# Substitutions in a minibinder against a Devosia heme oxygenase

The target is a heme oxygenase from Devosia, an enzyme that breaks heme down to biliverdin. The site is mostly helical, with a largely nonpolar stretch from Gly103 to Leu111 and several arginines nearby.

Target sequence: MSTNSLRAALREHTAEIHARLDAAIGPFHDVESYRSFVLNNYLFRSLVEPECDAVAAWPVLPLVAAMQADMDDLKIASAPQPLAPITLPDWSTKLGALYVLEGSGVGARLLFRRAQTLGLSAEFGARHLAIQVEDMHRWPAFLAILEAADTEPAFDRSAALASAQVLFERALEIYRS

Starting binder, 63 residues: MSFEEELDEILEAFLNGKLTPEEFRERVRALFKDNRDDFGFTEDEIEDFLDFFDYFLFFVRAR

Predicted starting complex, target first:
């Protein structure tokens, strides 16, 4: 009964919190709501990206600098209070977190198209989205890494599931604040 | 037309209300299937990709 793939388990485990996060993000129909999206996403990735840097098999996609540049274009000042840190102590927790980050990249093409309808581009205001949509091979390559990791005796599937859930929960806290 | 251009057309049609969510899924699925040699997508990977879009379909078209 528990023989589904790691990616299927991750999807099932996080489905409810993912839906809540998407509802909290909402559509961005105008530049003002897009500005809120960029700021919140910047805060979230600033917590997570440093914790994913040691996964040699899958380097995290570094978006924080691009998000800062996009915020500069849009004149967004970052003054929020620091959120509690995230700790991803091992390979299993890091891969669970990367599932969330890489999965959000799947949706980035739809979001980038929306940003373009607002007059934004890879050169102004939407660099962080454009980076995520450059390589259509990235998602299937990441899923192959998950599949390989799940065959290793030392891999802790429960830890990966829990870290993905925690990431969605922290993102939701940021978007609701 | 390139894969990226076709995908962008499908996305634009969806954002402008010209496609139902099911039509969007079928158009994206067909596009990825026609290009699987270039991207290496399996059927399961295509469905996982589409399932991630499900979380955005409602909210992107909320009007």
């Amino acid at each position: 009964m528990s023989t589904n793939s790691l990616r299927a388990a991750l999807r099932e485990h996080t489905a409810e919190i993912h839906a809540r996060l998407d509802a909290a993000i909402g559509p961005f129909h105008d530049v003002e709501s897009y500005r809120s999206f960029v700021l919140n996403n910047y805060l979230f990735r600033s917590l997570v990206e440093p914790e994913c840097d040691a996964v040699a098999a899958w380097p995290v996609l570094p978006l924080v600098a691009a998000m800062q540049a996009d915020m500069d274009d849009l004149k967004i000042a970052s003054a929020p209070q620091p959120l509690a840190p995230i700790t991803l102590p091992d390979w299993s927790t890091k891969l669970g977190a990367l599932y969330v980050l890489e999965g959000s990249g799947v949706g980035a093409r739809l979001l980038f198209r929306r940003a373009q309808t607002l007059g934004l581009s890879a050169e102004f205001g939407a660099r962080h989205l454009a980076i995520q949509v450059e390589d259509m091979h990235r998602w299937p390559a990441f899923l192959a890494i998950l599949e390989a990791a799940d065959t290793e005796p030392a891999f802790d599937r429960s830890a990966a599931l829990a870290s993905a859930q925690v990431l969605f929960e922290r993102a939701l806290e940021i978007y609701r604040s | 037309m390139s894969f990226e251009e076709e995908l962008d057309e499908i996305l634009e049609a969806f954002l402008n209300g010209k496609l139902t969510p099911e039509e969007f899924r079928e158009r994206v699925r067909a596009l990825f299937k026609d290009n699987r040699d270039d991207f290496g997508f399996t059927e399961d990977e295509i469905e996982d990709f589409l399932d991630f879009f499900d979380y955005f379909l409602f909210f992107v078209r909320a009007r």

All structures and binding outcomes here came from computer prediction, not measurement. The starting binder could not be placed on the target with confidence. Each mutant was built on the best design so far and compared with it.

## 1. Binder positions 59 and 62

Leucine in place of Phe59, together with proline in place of Ala62, was predicted to boost binding. The binder now had a credible pose. Leu59, in its third helix, rested against the target's Ile25 and Leu111 and formed a backbone-to-backbone hydrogen bond with Phe28. Pro62, in the tail, only grazed the target's His29 and Arg114. Leucine plausibly suited its aliphatic neighbours, though neither substitution was tested alone. Both were kept.

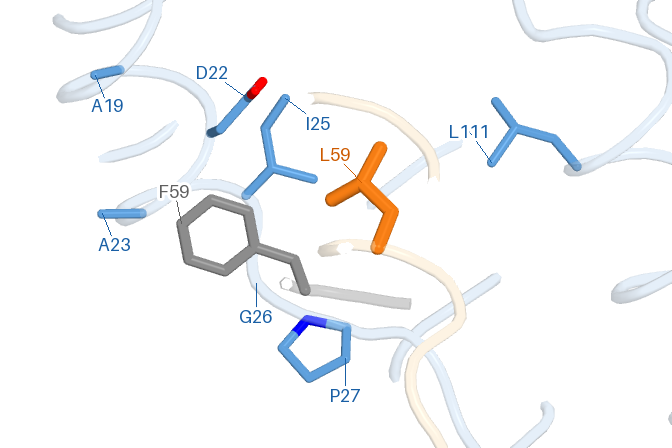
Leucine (orange) in place of Phe59 (gray), with target residues including Ile25, Gly26 and Leu111 in blue. Each close-up shows one of several predicted models, with close polar atoms joined by dashes; the text follows the consensus of the predictions, so the two can differ.

## 2. Binder positions 41 and 49

Serine in place of Phe41 and tyrosine in place of Phe49 were predicted to be harmless, but no better. Loop residue 41 lost the target's Pro140, while Tyr49 retained Val106 and Trp139 but not Met136. A new salt bridge from the binder's Glu45 to the target's Arg7 may have offset the lost packing. The pair was not kept.

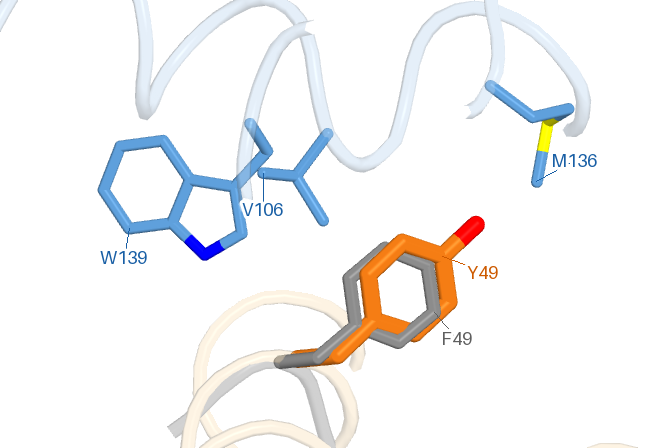
Tyrosine in place of Phe49, with the target's Val106, Met136 and Trp139.

## 3. Binder position 56

With leucine in place of Phe56, the modelled interface deteriorated. The ring, in the third helix, had covered the target's Ser104, Val106, Gly107 and Leu111; leucine reached only the last two. The binder's Val60 also lost a backbone hydrogen bond to Arg114, although binder residues Glu12 and Phe58 gained contacts. Phe56 stayed.

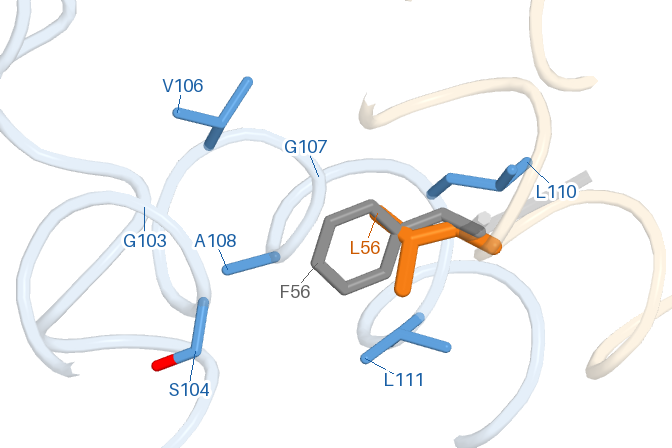
Leucine in place of Phe56, with the target's Ser104, Val106, Gly107 and Leu111.

## 4. Binder positions 8 and 44

Tryptophan in place of Asp8 and glutamate in place of Asp44 were predicted to diminish binding sharply. Asp8, in the first helix, had formed salt bridges with the target's Arg109 and Arg113, and Asp44 with Arg7. The mutant had no reliable pose at all. Losing a charge partner for two arginines seemed the likelier cause, since glutamate preserved the charge at 44, but the effects were not separated. Both were discarded.

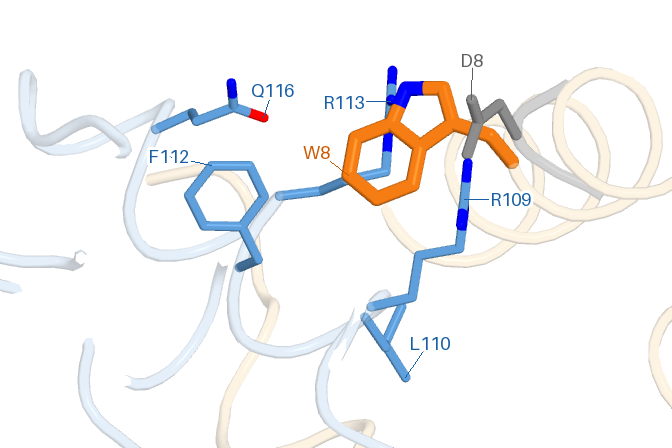
Tryptophan in place of Asp8 near the target's Arg109 and Arg113, with the mutant laid onto the earlier design's pose.

## 5. Binder position 56

Glycine in place of Phe56 was predicted to be harmful. With no side chain, the position gave up the ring's packing and merely brushed the target's Leu110. Glycine also tends to destabilize helices, which may have added to the cost. Phenylalanine was retained.

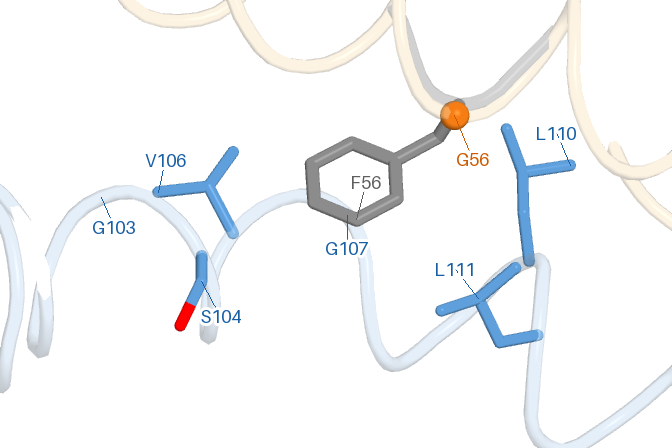
Glycine in place of Phe56, with the target's Gly107, Leu110 and Leu111.

## 6. Binder positions 51 and 62

The modelled interface deteriorated with lysine in place of Asp51 and aspartate in place of Pro62. Asp51, in the third helix, had paired with the target's Arg11; lysine put a positive charge beside it instead. Asp62 gained a salt bridge with the target's Arg114, while the binder's Arg63 lost His29. Repulsion at 51 may have outweighed the new bridge, and neither substitution was kept.

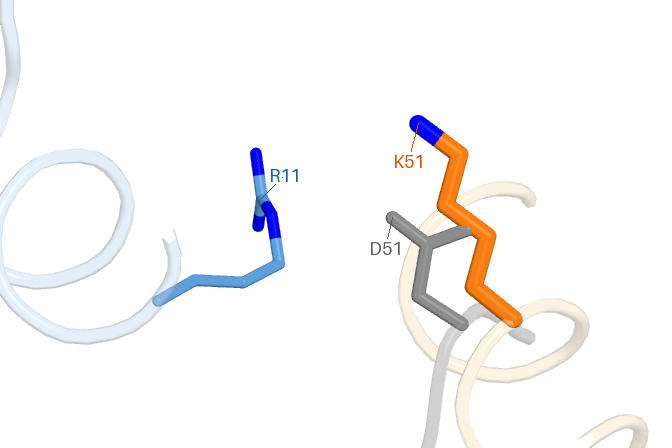
Lysine in place of Asp51, with the target's Arg11.

## 7. Binder position 56

Threonine in place of Phe56 left predicted binding about the same. Like leucine, it touched only the target's Gly107 and Leu111, so its own contacts did not explain why it fared better. The binder's Phe53 newly reached Gly107 and may have compensated. Phe56 remained.

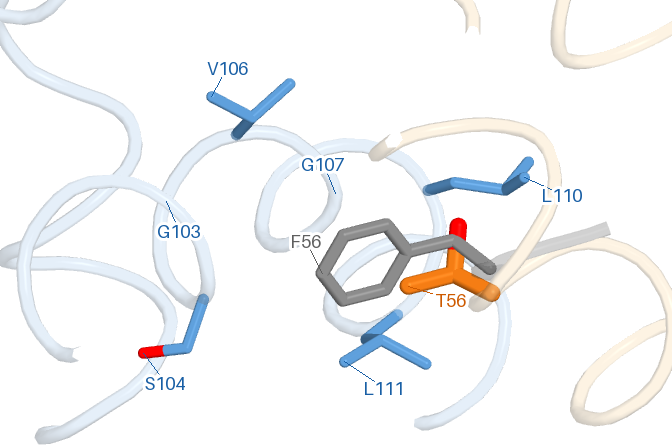
Threonine in place of Phe56, with the target's Val106, Gly107 and Leu111.

## 8. Binder position 4

Glutamine in place of Glu4 was predicted to be harmless, though without benefit. Glu4, early in the first helix, had leaned on the target's Arg109 without a salt bridge; glutamine only skimmed Arg109 and Met136. This charge apparently mattered little, and the substitution was not adopted.

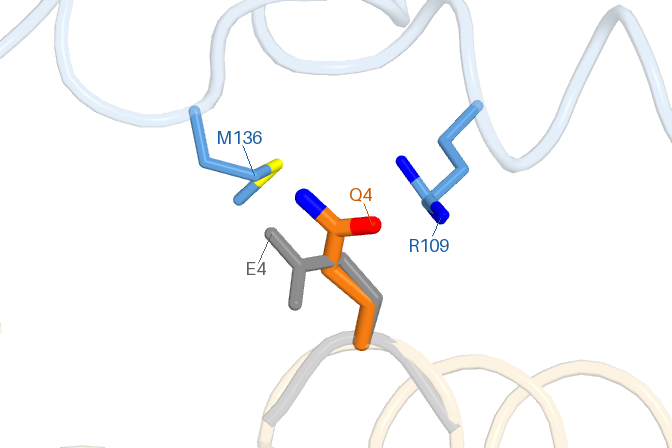
Glutamine in place of Glu4, with the target's Arg109 and Met136.

## 9. Binder positions 7 and 15

Methionine in place of Leu7 and isoleucine in place of Leu15, both in the first helix, improved the modelled interface. Met7 touched the target's Arg109 and Met136 more lightly than leucine had, whereas Ile15 kept Leu110 and Arg113 and added Arg114. Elsewhere, binder residue Phe53 gained Gly107, while Phe58 and Arg63 lost contacts. Arginine's hydrocarbon stem offers nonpolar side chains a packing surface, which may have favored Ile15, but the credit belonged to the pair. Both were carried forward.

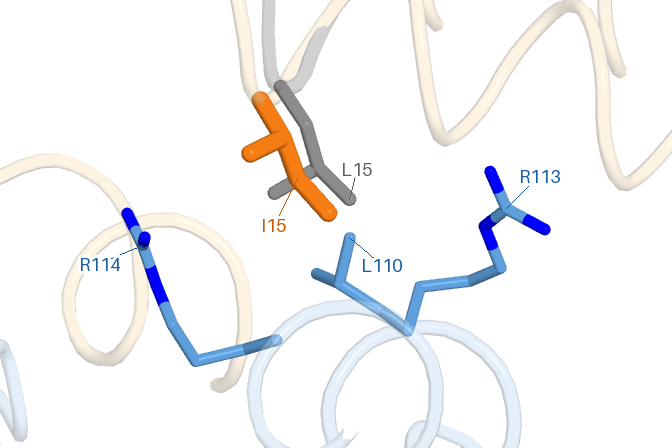
Isoleucine in place of Leu15, with the target's Leu110, Arg113 and Arg114.

## 10. Binder position 57

Tryptophan in place of Leu57 was predicted to be very harmful. Leucine, in the third helix, had scarcely reached the target's Leu110; tryptophan made no lasting target contact, and the binder's Phe56 lost Val106. These small changes did not explain so large a drop, though the bulky ring may have disturbed the binder's own helix packing. Leu57 stayed.

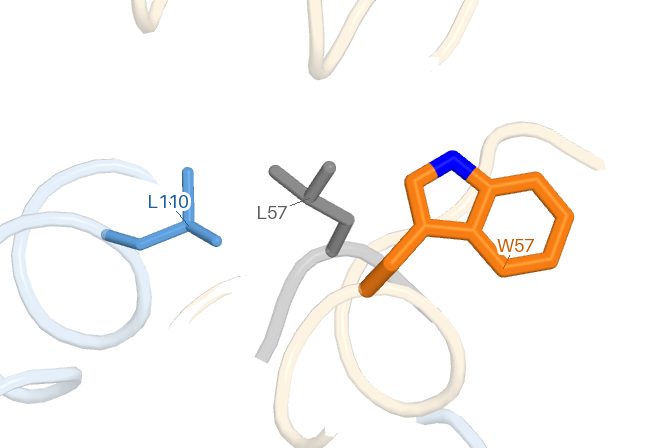
Tryptophan in place of Leu57, with the target's Leu110.

## 11. Binder positions 49 and 53

Tyrosine in place of Phe49, this time with leucine in place of Phe53, was predicted to be helpful. Tyr49 kept the target's Val106 but lost Met136. Phe53 had lain against Val106, Gly107 and Leu110, whereas leucine only grazed the first two, and the binder's Phe56 lost Val106. The thinner contacts did not account for the gain; relief of crowding among the third helix's rings was one possibility. Both substitutions were kept.

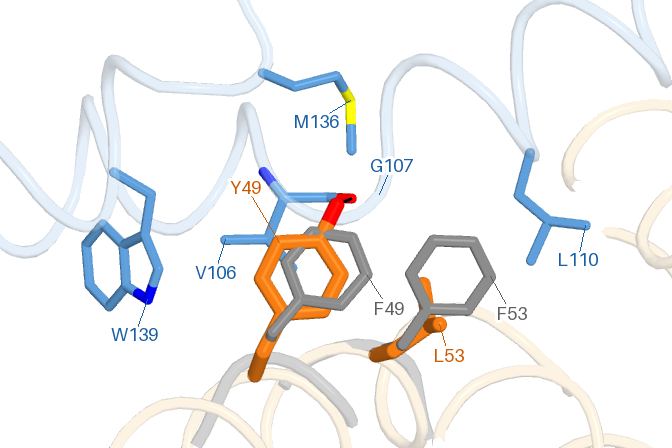
Tyrosine in place of Phe49 and leucine in place of Phe53, with the target's Val106, Gly107, Leu110 and Met136.

## 12. Binder positions 8 and 56

With tryptophan in place of Asp8 and asparagine in place of Phe56, the modelled interface deteriorated severely. Trp8 lay against the target's Phe112 and Arg113 but could not replace the salt bridge with Arg109, which the binder's Glu4 took up. Polar Asn56 held only Gly107, losing Ser104 and Leu111, and the binder's Leu59 lost its hydrogen bond to Phe28. Both Trp8 mutants had now fared very poorly, although each carried a second change. The pair was dropped.

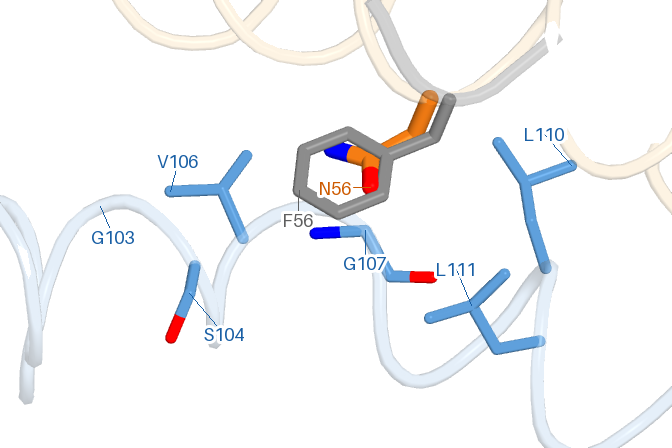
Asparagine in place of Phe56, with the target's Ser104, Gly107 and Leu111.

## 13. Binder positions 39 and 60

Alanine in place of Phe39 and isoleucine in place of Val60 were predicted to diminish binding. Phe39, in the second helix, had packed against the target's Met136 and His137; alanine offered only a backbone hydrogen bond to His137. Ile60 matched valine's contacts with Leu110, Leu111 and Arg114, but neighbouring Leu59 lost its bond to Phe28. Either loss could have outweighed the packing gained by binder residues 41, 45 and 48. Neither substitution was kept.

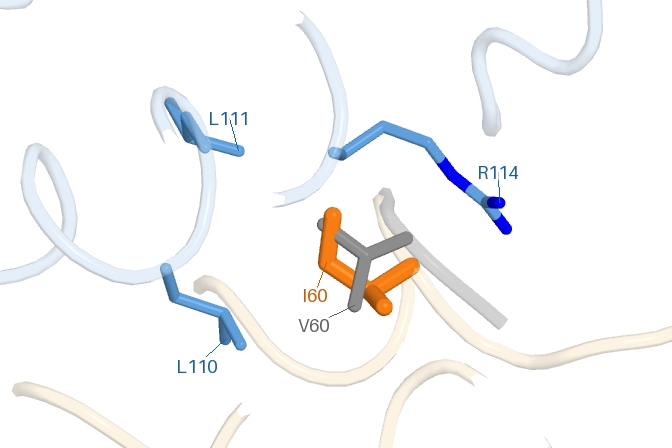
Isoleucine in place of Val60, with the target's Leu110, Leu111 and Arg114.

## 14. Binder position 56

Leucine in place of Phe56, tried on the updated design, was again predicted to be harmful. It retained the target's Gly107 but lost Ser104 and Leu111, and the binder's Asp8 stopped packing against Arg113. A flat ring may suit the surface exposed by a glycine, although threonine's earlier tie showed that a ring was not essential. Phe56 stayed.

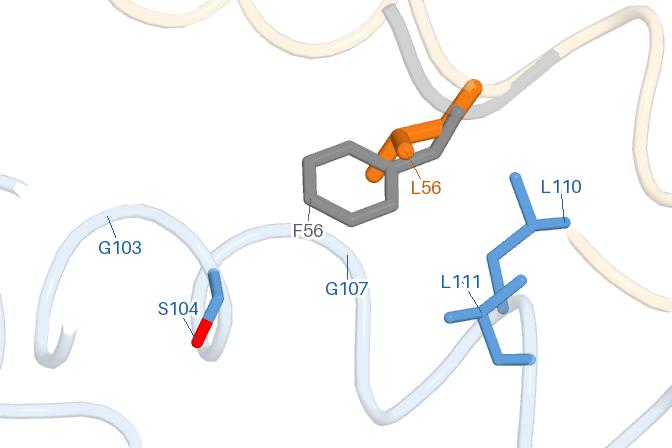
Leucine in place of Phe56, with the target's Ser104, Gly107 and Leu111.

## 15. Binder position 52

Methionine in place of Phe52 was predicted to boost binding. In the middle of the third helix, it preserved packing against the target's Gly103, Val106 and Trp139 while giving up His18 and Tyr99. As the only substitution, it earned the credit despite touching less. Its flexible chain may have fitted this space more comfortably than a rigid ring, and it was carried forward.

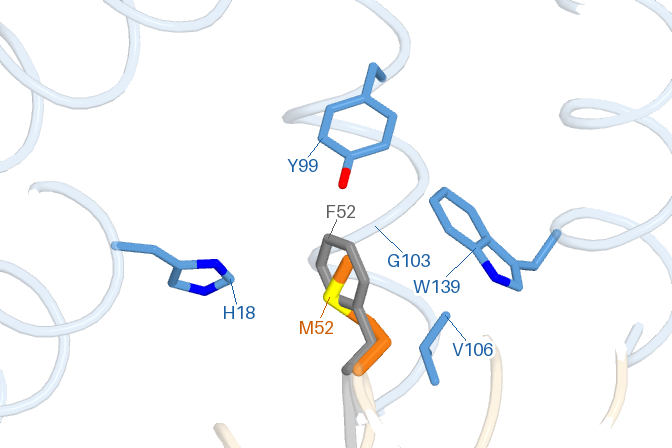
Methionine in place of Phe52, with the target's His18, Tyr99, Gly103, Val106 and Trp139.

## 16. Binder position 63

The modelled interface was essentially unchanged by glutamine in place of Arg63. Neither side chain, at the very end of the binder, held a stable contact with the target, so there was presumably little to gain or lose. Arg63 remained.

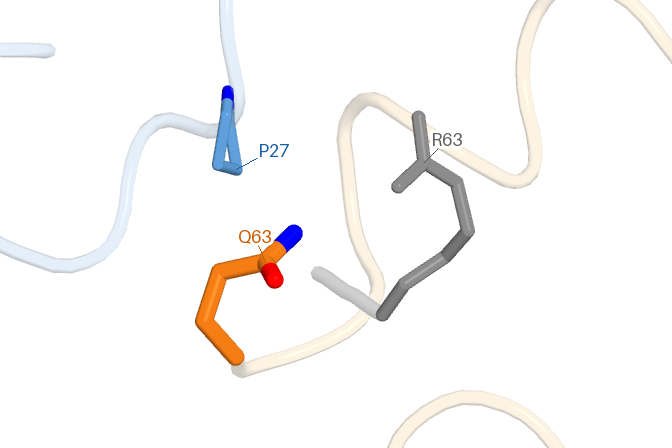
Glutamine in place of Arg63 near the target's Pro27, with the old binder laid onto the new pose.

## 17. Binder position 39

Isoleucine in place of Phe39 improved the modelled interface. By this stage the ring packed only against the target's His137. Isoleucine packed against Met136 and made a backbone hydrogen bond to His137, and the binder's Phe41 also reached Met136. Alanine had made that bond too in a less successful double mutant, suggesting that the nonpolar packing mattered as well. Ile39 was kept.

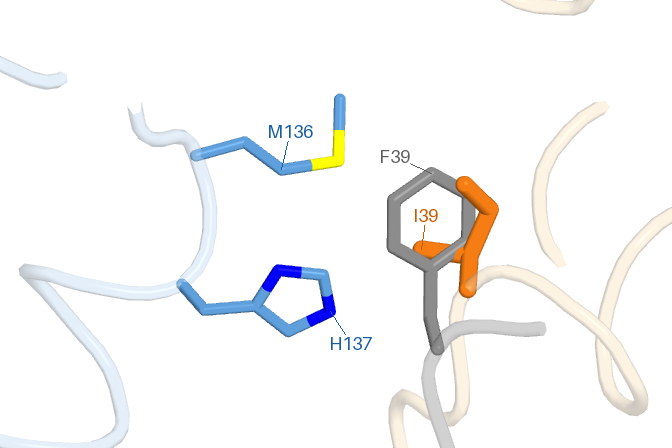
Isoleucine in place of Phe39 near the target's Met136 and His137, with the old binder laid onto the new pose.

## 18. Binder positions 45 and 55

Glutamine in place of Glu45 and phenylalanine in place of Tyr55 were together predicted to be harmless, with no real gain. These third-helix positions still packed against the target's Pro140 and His18, respectively, so the charge and the hydroxyl appeared dispensable. Binder residue Phe58 gained Asp22 and Gly26, while Phe56 lost Leu111. The pair was not adopted.

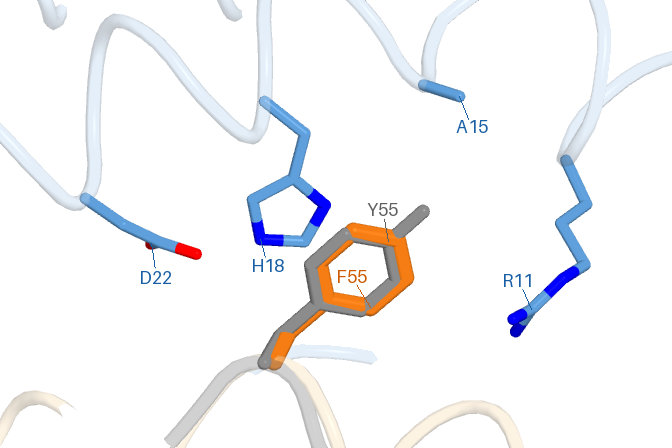
Phenylalanine in place of Tyr55, with the target's Arg11, Ala15, His18 and Asp22.

## 19. Binder positions 14 and 15

Arginine in place of Phe14 and valine in place of Ile15 were predicted to diminish binding. Position 14 lost its light touch on the target's Leu110, and the shorter Val15 lost Arg113 and hardly reached Leu110 and Arg114. Binder residues Asp8 and Asp48 gained polar contacts, but Asp51 lost its salt bridge and Leu59 its hydrogen bond. Poorer packing and an added positive charge near the target's arginines may both have contributed. Neither substitution was kept.

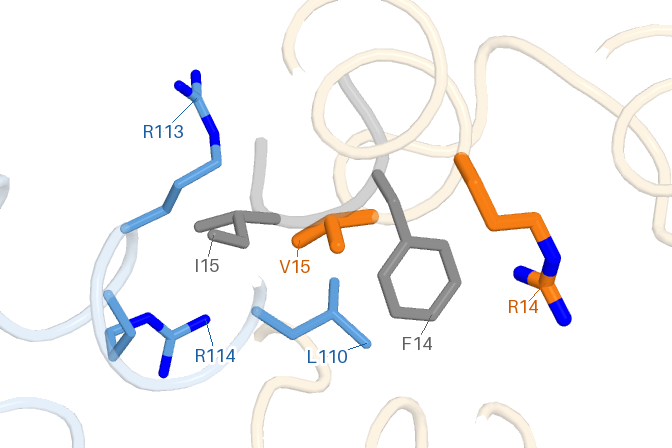
Arginine in place of Phe14 and valine in place of Ile15, with the target's Leu110, Arg113 and Arg114.

## The final design and what the target favors

Mutant 17 was the best overall, with a confident modelled interface and far better predicted binding than the start. It carried Met7, Ile15, Ile39, Tyr49, Met52, Leu53, Leu59 and Pro62.

Final binder: MSFEEEMDEILEAFINGKLTPEEFRERVRALFKDNRDDIGFTEDEIEDYLDMLDYFLFLVRPR

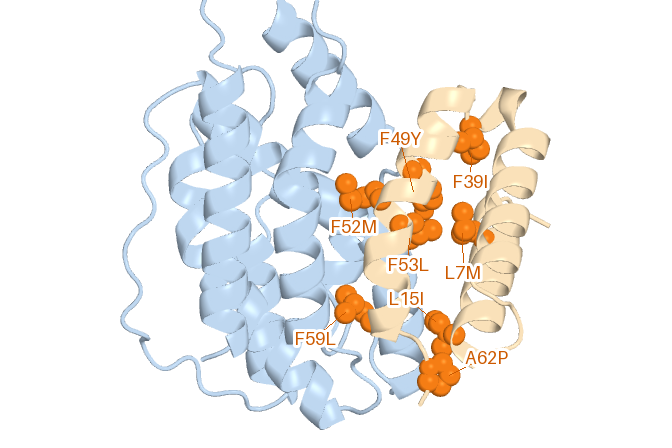
The final complex, with the target pale blue, the binder pale orange and side chains that differ from the start as orange spheres.

The predictions favored a nonpolar face on the binder's third helix: flexible Met52 against the target's Gly103, Val106 and Trp139, Phe56 over Gly107, and aliphatic Leu59 and Val60 around Leu111, with Leu59's backbone bonded to Phe28. Tyr49 and Leu53, favored as a pair, met Val106 and Leu110. From elsewhere in the binder, Leu11 and Ile15 covered Leu110 and the neighbouring arginine stems, while Ile39 and Phe41 covered Met136. At 39, 52, 53 and 59, the favored designs had non-aromatic hydrophobic side chains where the start had phenylalanine.

Around this core, the models favored acidic partners for the target's arginines: binder residues Asp8 for Arg109, Glu12 for Arg113, Asp48 for Arg7 and Asp51 for Arg11. They argued against tryptophan at 57 and leucine or glycine at 56. Less certainly, because these came only in double mutants, they disfavored tryptophan at 8, asparagine at 56, positive charge at 14 or 51, and smaller side chains such as valine at 15 or alanine at 39.